Shaping a minibinder against a restriction endonuclease PLD domain-containing protein

The surface this binder covers, on a restriction endonuclease PLD domain-containing protein, is a patch of strands and loops where hydrophobic side chains lie among charged ones. The binder has 94 residues and meets the patch with its second and third helices. None of these binders has been made or tested, so structures and outcomes alike are computed.

Target sequence: MSIPALTPATPYVDISLSRVDAQQKSNLNTFFGKGRESKSTGKIIPRDWYEVEIIVDTGTTNNPVYPQGDFTAHTDDGSKFPCRTQGDNYKNLRSKEDLKILGRWIKGKLEQSGALNKFDPVTSQTLQNYGRDYIRLYKLSDSDYYLEF

Starting binder: MEEEEFEKLSIEELYKRMKKGRKAAKKYFKEKEVDEDFENAVFGLYNIFKFTYLDPDYSPSEKKKALLKIIKNLKSLVKENGSDPELFKELFDN

Predicted structure:
Amino acid sequence: MSIPALTPATPYVDISLSRVDAQQKSNLNTFFGKGRESKSTGKIIPRDWYEVEIIVDTGTTNNPVYPQGDFTAHTDDGSKFPCRTQGDNYKNLRSKEDLKILGRWIKGKLEQSGALNKFDPVTSQTLQNYGRDYIRLYKLSDSDYYLEF
Amino acid sequence: MEEEEFEKLSIEELYKRMKKGRKAAKKYFKEKEVDEDFENAVFGLYNIFKFTYLDPDYSPSEKKKALLKIIKNLKSLVKENGSDPELFKELFDN
């Protein structure tokens, strides 16, 4: 085991999801955004339900614990996947290879708890019913974070 | 319903049918194990349909043309991912 264990002293940063009502077609609600048109067929390609790209507040991106660039996420359900922060001030937090991986973890938890019905928007009421409106990122090392939701 | 029959319907009639179709699809996918990518694409197209219907920036003719294109897309998706006559009927022949 090459990564440090999680302890009460492990530094963390909380990624707020509280602006979800203002982000009805982005962030956790990317599913409701515009699709894109295939150049070859003219068909509309919808966003997948699990596509997520979190938009992080400037105060949070300035926190020295906040990851800048690539890191490995270790989730509270035992999954492990590469993530990155990118864009202006590293404000866009996503799973690295596929936007659906992070979204399956977040929305899967919301669905399993009964707070979110599949294909319904995520709202402030959804997060209140779930009992948490933030994701906690514990810094285990420069390259590995434990994600709690 | 054939494409020509949909073209005769008003935008409001199209929306009513697509709301019924979405409700039927939700019931169908709740009761049946289907490919997740197919299910997500079906509901994605219903969502884009609703978004397009509600968009005030379309002229009436542009809106109807866009809505009919989405319906055609949905028919093709259903045919390519399953030939279940019950689902097709519930979505398009209601």

Each candidate makes substitutions in the template, the best binder so far, and is compared with it. Substituted residues always belong to the binder.

Asn73, in helix 3, rests against target Lys43 and hydrogen bonds to the backbone of Ile44. Does Asn73Tyr make a better binder, a worse one, or an equivalent one?

Result: A far worse binder is predicted, with no reliable placement on the target. The bulky ring probably cannot replace the small amide's backbone bond.

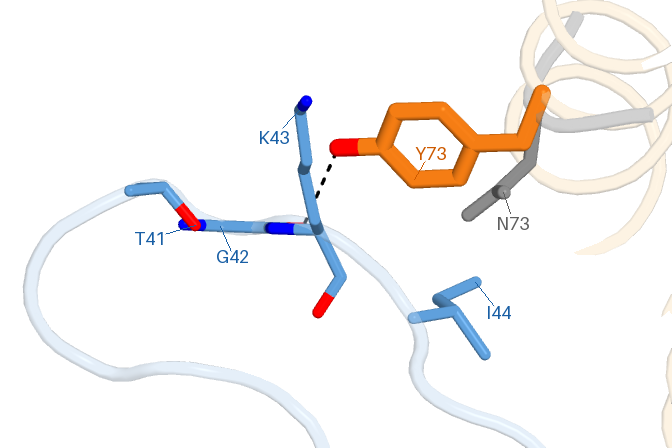
Asn73Tyr beside target Gly42, Lys43 and Ile44, with the old side chain gray, the new one orange and target residues blue. Throughout, dashed lines are the polar contacts of just the one model drawn; the text goes by what most predictions agree on, which may be fewer bonds.

Should I expect Lys26Tyr/Gly44Leu/Asn47Val to leave binding intact, or change it? Lys26, in helix 1, has no lasting target contact. In helix 2, Gly44 grazes target Phe31 and Pro46, and Asn47 lies against Phe31 and Phe32.

Result: Expect a large change for the worse. No convincing complex emerges. Leucine may crowd the spot where glycine lets the helix approach, though any of the substitutions could contribute.

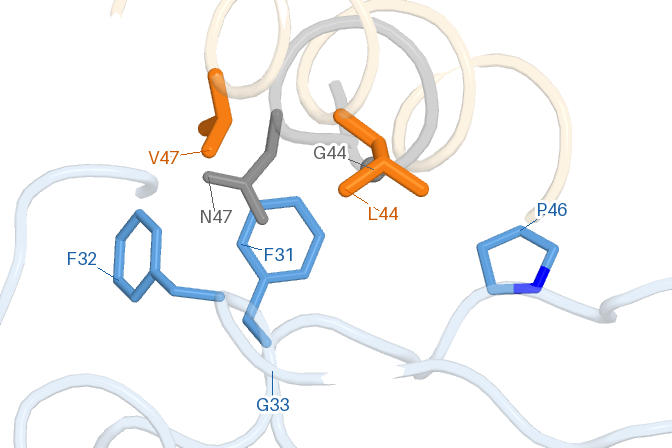
Gly44Leu/Asn47Val near target Phe31, Phe32 and Pro46.

Were the binder to carry Asn40Gln/Gly44Asn, how would it fare? Asn40, a turn before that same glycine, hydrogen bonds to target Asp48 and Lys118 and touches Phe119.

Result: Likely far worse than the template, and its position on the target becomes uncertain. A longer amide may misplace the hydrogen bonds, or position 44 may lack room for a side chain.

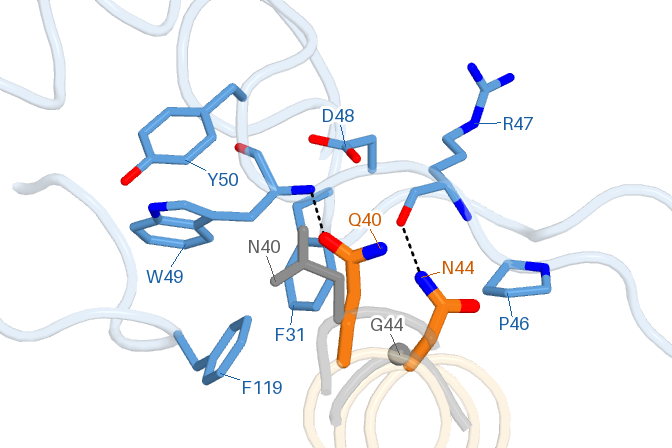
Asn40Gln/Gly44Asn near target Phe31, Pro46, Asp48 and Phe119.

Lys26 makes no stable contact, while Phe43, in helix 2, leans on target Phe119. Is Lys26Leu/Phe43Met better, worse, or equivalent?

Result: Better in the prediction, and it becomes the template. Met43 keeps the contact with target Phe119, which Leu26 now brushes. These nonpolar chains may fit around the ring more comfortably, but neither can be credited alone.

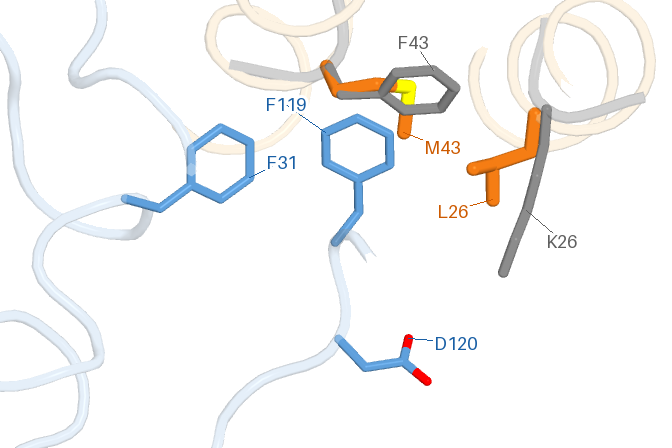
Lys26Leu/Phe43Met near target Phe31, Phe119 and Asp120.

Should I expect Ala41Asp to change binding? Ala41, in helix 2, only just reaches target Pro46.

Result: Yes, predicted binding improves, and Asp41 is carried forward. It sits more fully against target Pro46, so its extra reach may matter more than its charge.

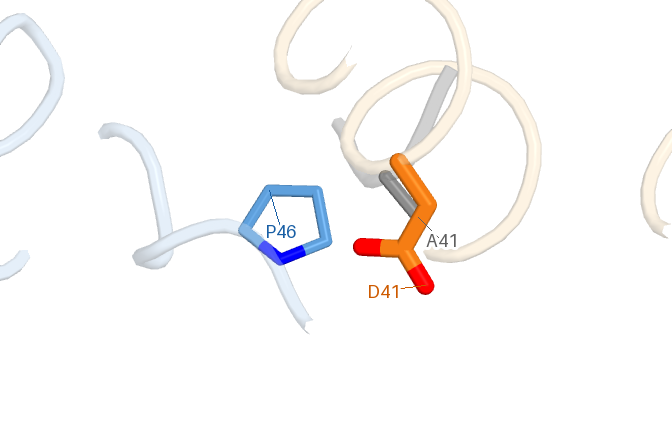
Ala41Asp beside target Pro46.

Phe51, in helix 2, lies against target Lys25 and Lys34. Were the binder to carry Phe51Glu, how would it fare?

Result: Likely on par with the template, which is retained. Glu51 forms a salt bridge with target Lys25, perhaps making up for the ring's lost packing.

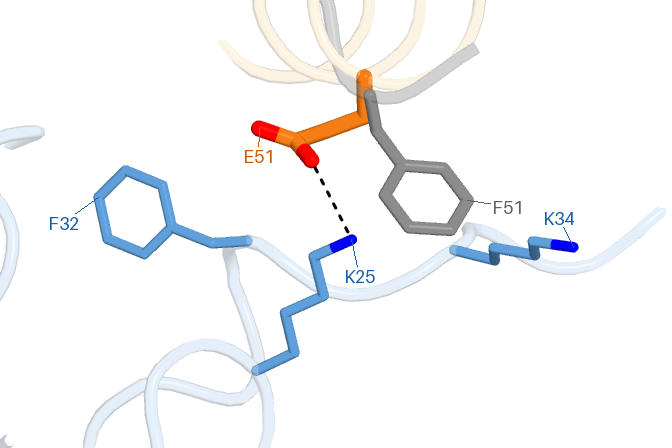
Phe51Glu near target Lys25, Phe32 and Lys34.

Is Glu36Pro/Asn40Lys/Leu45Gln, all in helix 2, better, worse, or equivalent? Glu36 forms salt bridges with target Arg104 and Lys118. Asn40 in this template hydrogen bonds to the backbone of target Arg47 and Trp49, and Leu45 covers target Ile44 and Pro46.

Result: Far worse by prediction, with no dependable docking. Proline may disturb the helix, lysine cannot copy an amide's bonding, and glutamine puts a polar group on a hydrophobic patch. Their separate effects are unknown.

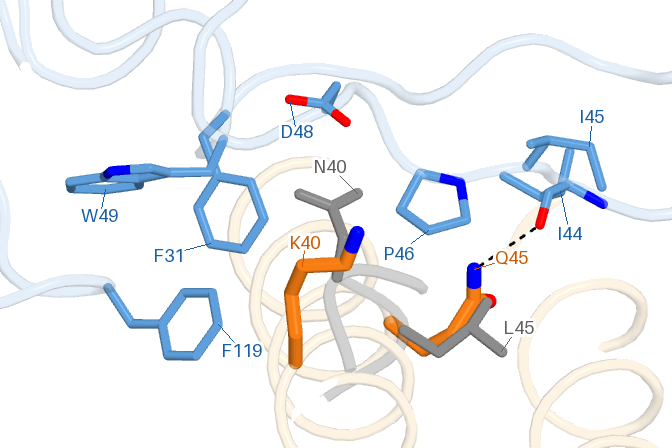
Asn40Lys/Leu45Gln near target Ile44, Pro46, Asp48 and Trp49.

Glu80, in helix 3, makes a salt bridge with target Lys43. Should I expect Glu80Pro to leave binding intact, or change it?

Result: Expect it to stay roughly intact, and the template stands. Pro80 has no lasting contact, suggesting that the bridge is dispensable. Binder Asp41 also leaves target Pro46, while binder Lys69 trades its backbone bond to target Gly42 for contact with Ile44.

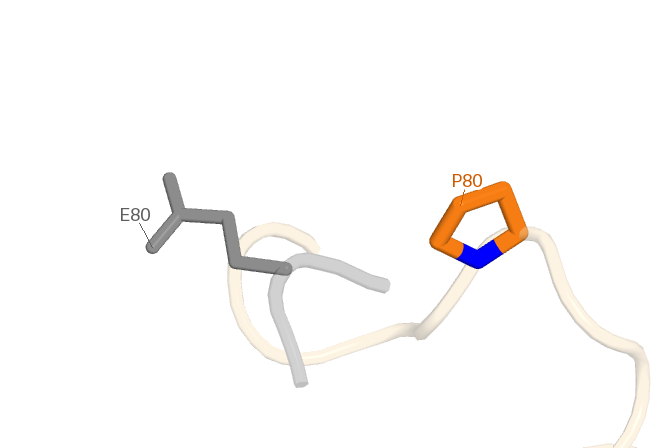
Glu80Pro, with the old binder laid onto the new pose and no target residue close enough to draw.

Were the binder to carry Ile48Leu/Asn73Tyr, how would it fare? Ile48, in helix 2, spans target Ile44 and Pro46, and Asn73 bonds to the backbone of that same isoleucine.

Result: Likely far worse than the template. Leu48 keeps only target Ile44, while Tyr73 touches target Lys43 and Ile44 and bonds to the Gly42 backbone. Binder Asn40 exchanges its backbone bonds for one to target Lys118, and Asp41 loses target Pro46. Together the new shapes seem to unsettle helix 2.

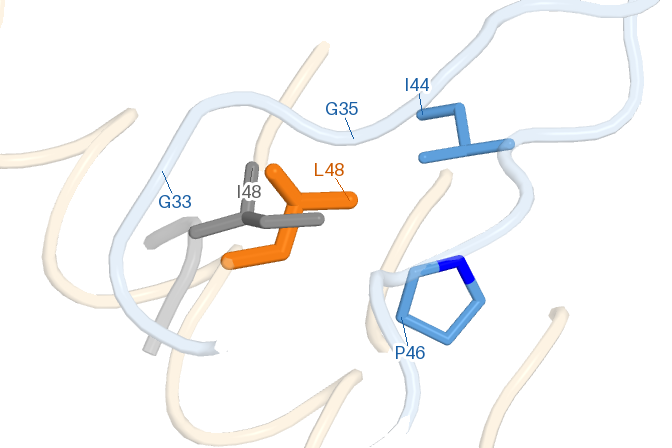
Ile48Leu near target Gly35, Ile44 and Pro46.

In helix 2, Glu39 touches target Phe119 and Asp41 touches target Pro46. In helix 3, Lys69 pairs with target Glu37 and bonds to the Gly42 backbone. Is Glu39Phe/Asp41Glu/Lys69Asn better, worse, or equivalent?

Result: A far worse binder is predicted. Phe39 still meets target Phe119, but Glu41 only skims Pro46, and Asn69 keeps the backbone bond without the salt bridge. Bridges from binder Glu36 to target Arg104 and from Glu80 to target Lys43 also go, although helix 3 gains other contacts. Lost charge pairing and looser packing may share the blame.

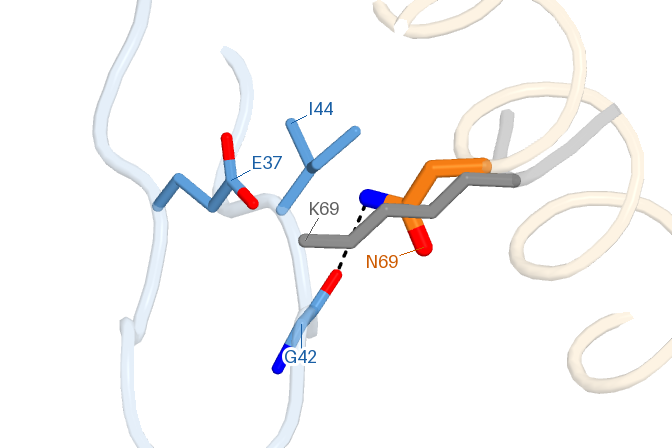
Lys69Asn near target Glu37, Gly42 and Ile44.

Should I expect Gly44Ser/Ile48Met/Lys69His to leave binding intact? Gly44 lies close to target Phe31 and Pro46, Ile48 covers target Ile44 and Pro46, and Lys69 engages target Glu37 and Gly42.

Result: No, predicted binding falls sharply, and no clear binding arrangement is found. Even serine may be too large here, though losing isoleucine's shape or lysine's charge could also explain it.

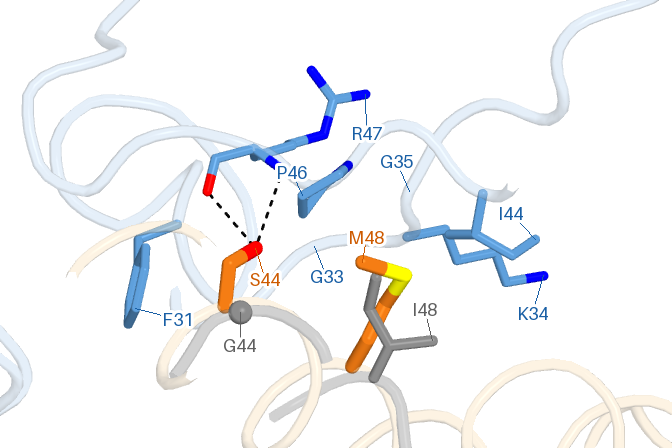
Gly44Ser/Ile48Met near target Phe31, Gly35, Ile44 and Pro46.

Glu39 rests on target Phe119, while Lys50, also in helix 2, has no regular partner on the target. Were the binder to carry Glu39Met/Lys50Leu, how would it fare?

Result: Likely level with the template, so neither substitution is kept. Met39 preserves the contact and Leu50 adds none. The bridge from binder Glu36 to target Arg104 and some helix 3 contacts disappear at little apparent net cost.

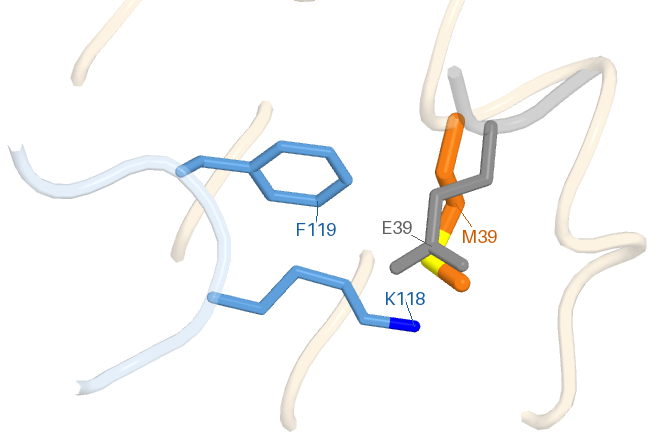
Glu39Met beside target Lys118 and Phe119.

Is Glu36Ala/Met43Leu/Leu45Phe better, worse, or equivalent? Glu36 pairs with target Arg104 and Lys118, Met43 meets target Phe119, and Leu45 lies over target Ile44 and Pro46.

Result: A better binder is predicted, and it becomes the template. Ala36 gives up the salt bridges, Leu43 reaches target Phe31 as well as Phe119, and Phe45 keeps leucine's partners. Binder Asn40, Ile48 and Phe51 gain contact with target Phe119, Gly35 and Gly33 respectively, while Asn73 leaves target Lys43. Broader packing along helix 2 seems to outweigh the losses.

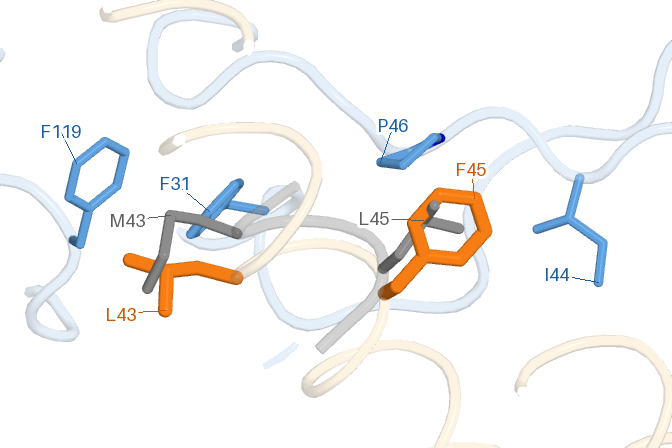
Met43Leu/Leu45Phe near target Phe31, Ile44, Pro46 and Phe119.

Phe45 now covers target Ile44 and Pro46. Should I expect the reversal Phe45Leu to leave binding intact, or change it?

Result: Expect a change for the worse, so Phe45 stays. Leucine touches the same residues, and the contacts alone do not explain the difference. This isolates a benefit from phenylalanine, whose broad ring may cover the patch more completely.

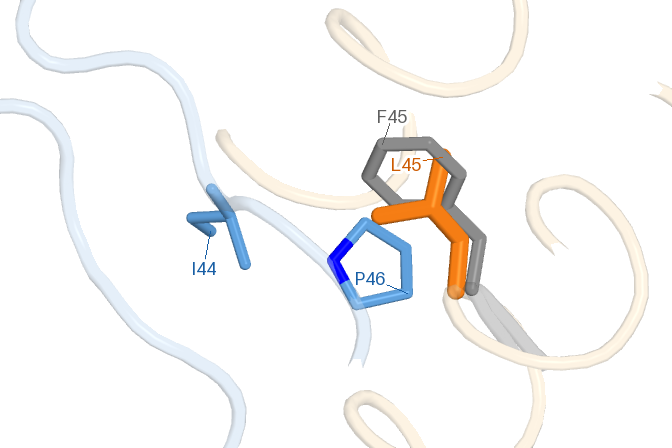
Phe45Leu beside target Ile44 and Pro46.

Were the binder to carry Phe51Asp, how would it fare? Phe51 now lies against target Lys25, Gly33 and Lys34.

Result: Likely worse than the template. Asp51 forms salt bridges with both lysines, and binder Asp55 gains one with target Lys34, but Leu43 loses target Phe31. Short aspartate may compensate for the ring less well than glutamate does, although the two are tried on different templates.

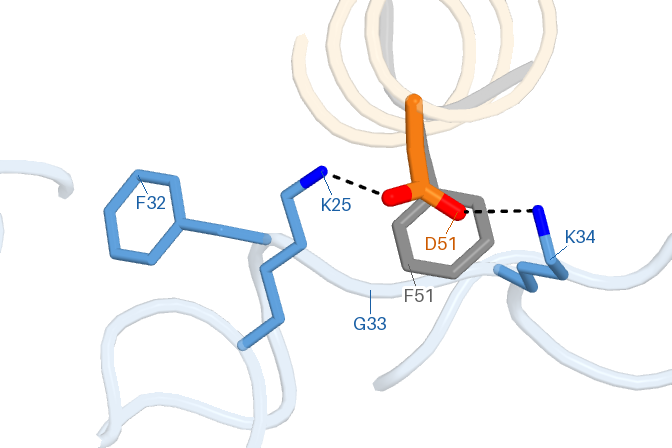
Phe51Asp near target Lys25, Gly33 and Lys34.

Gly44 lightly contacts target Phe31 and Pro46, and Phe45 rests on target Ile44 and Pro46. Is Gly44Ile/Phe45Ile better, worse, or equivalent?

Result: Far worse in the prediction, and the binder sits differently. Its new Ile44 meets target Phe31 and Phe32, while its Ile45 has no lasting contact. Bulk replacing glycine may displace the helix, compounding the loss of the ring.

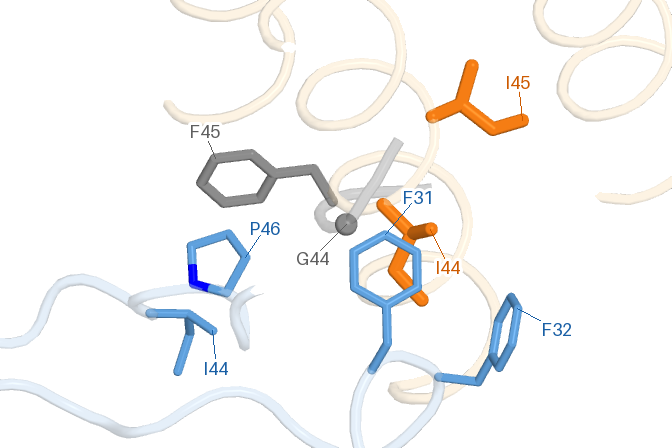
Gly44Ile/Phe45Ile near target Phe31, Phe32, Ile44 and Pro46.

Should I expect Leu43Tyr/Asn73Ala to change binding? Leu43 touches target Phe31 and Phe119, and Asn73 bonds to the backbone of target Ile44.

Result: Yes, predicted binding worsens, and the template stands. Tyr43 keeps both aromatic partners, while Ala73 loses touch with the target. The missing hydrogen bond is a plausible cause, though tyrosine's bulk may contribute.

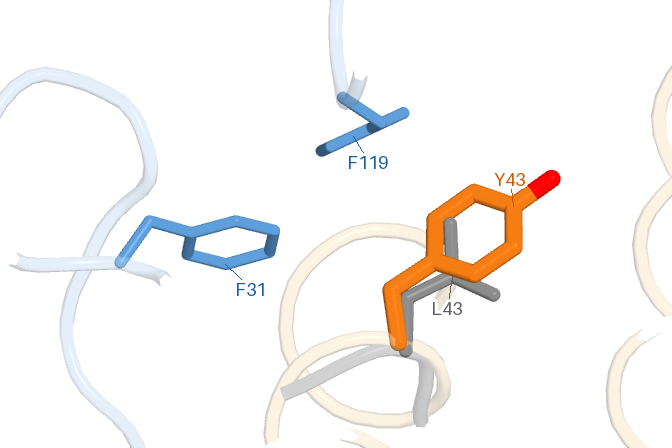
Leu43Tyr beside target Phe31 and Phe119.

The best design overall carries Lys26Leu/Glu36Ala/Ala41Asp/Phe43Leu/Leu45Phe. It is predicted to bind far better than the start, with a confidently modelled interface.

Final binder: MEEEEFEKLSIEELYKRMKKGRKAALKYFKEKEVDADFENDVLGFYNIFKFTYLDPDYSPSEKKKALLKIIKNLKSLVKENGSDPELFKELFDN

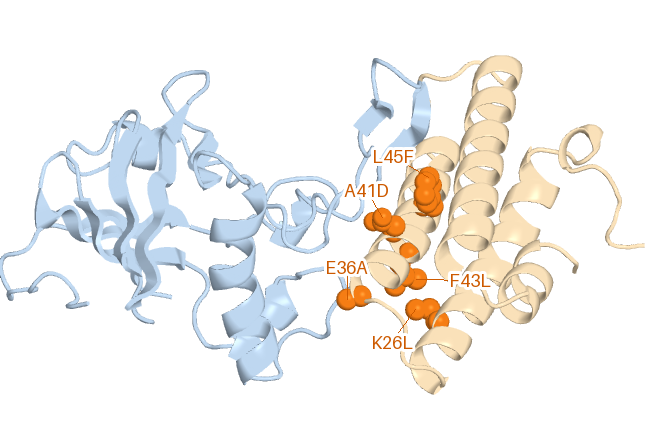
The whole final complex, with the target pale blue, the binder pale orange and side chains that differ from the start as orange spheres.

What does this target want from a binder? The predictions favor close, largely hydrophobic packing along helix 2. The clearest preferences are phenylalanine at binder position 45, over target Ile44 and Pro46, and aspartate at 41, against Pro46. Leu43, meeting target Phe31 and Phe119, and Ile48, meeting target Gly35, Ile44 and Pro46, also appear to suit the surface, though the evidence comes from combined substitutions. At 51, phenylalanine serves well, with glutamate comparable on an earlier template and aspartate poorer.

Around this core, the predictions favor keeping the binder's short amides, Asn40, Asn47 and Asn73, which hydrogen bond to the target backbone, and the positive Lys69 opposite target Glu37. They argue against tyrosine at 73 and against replacing binder Gly44, since every candidate that does so fares far worse, albeit always alongside other changes. Salt bridges alone are a poor guide: those of binder Glu36 and Glu80 appear expendable, and adding bridges at the expense of packing brings no predicted gain.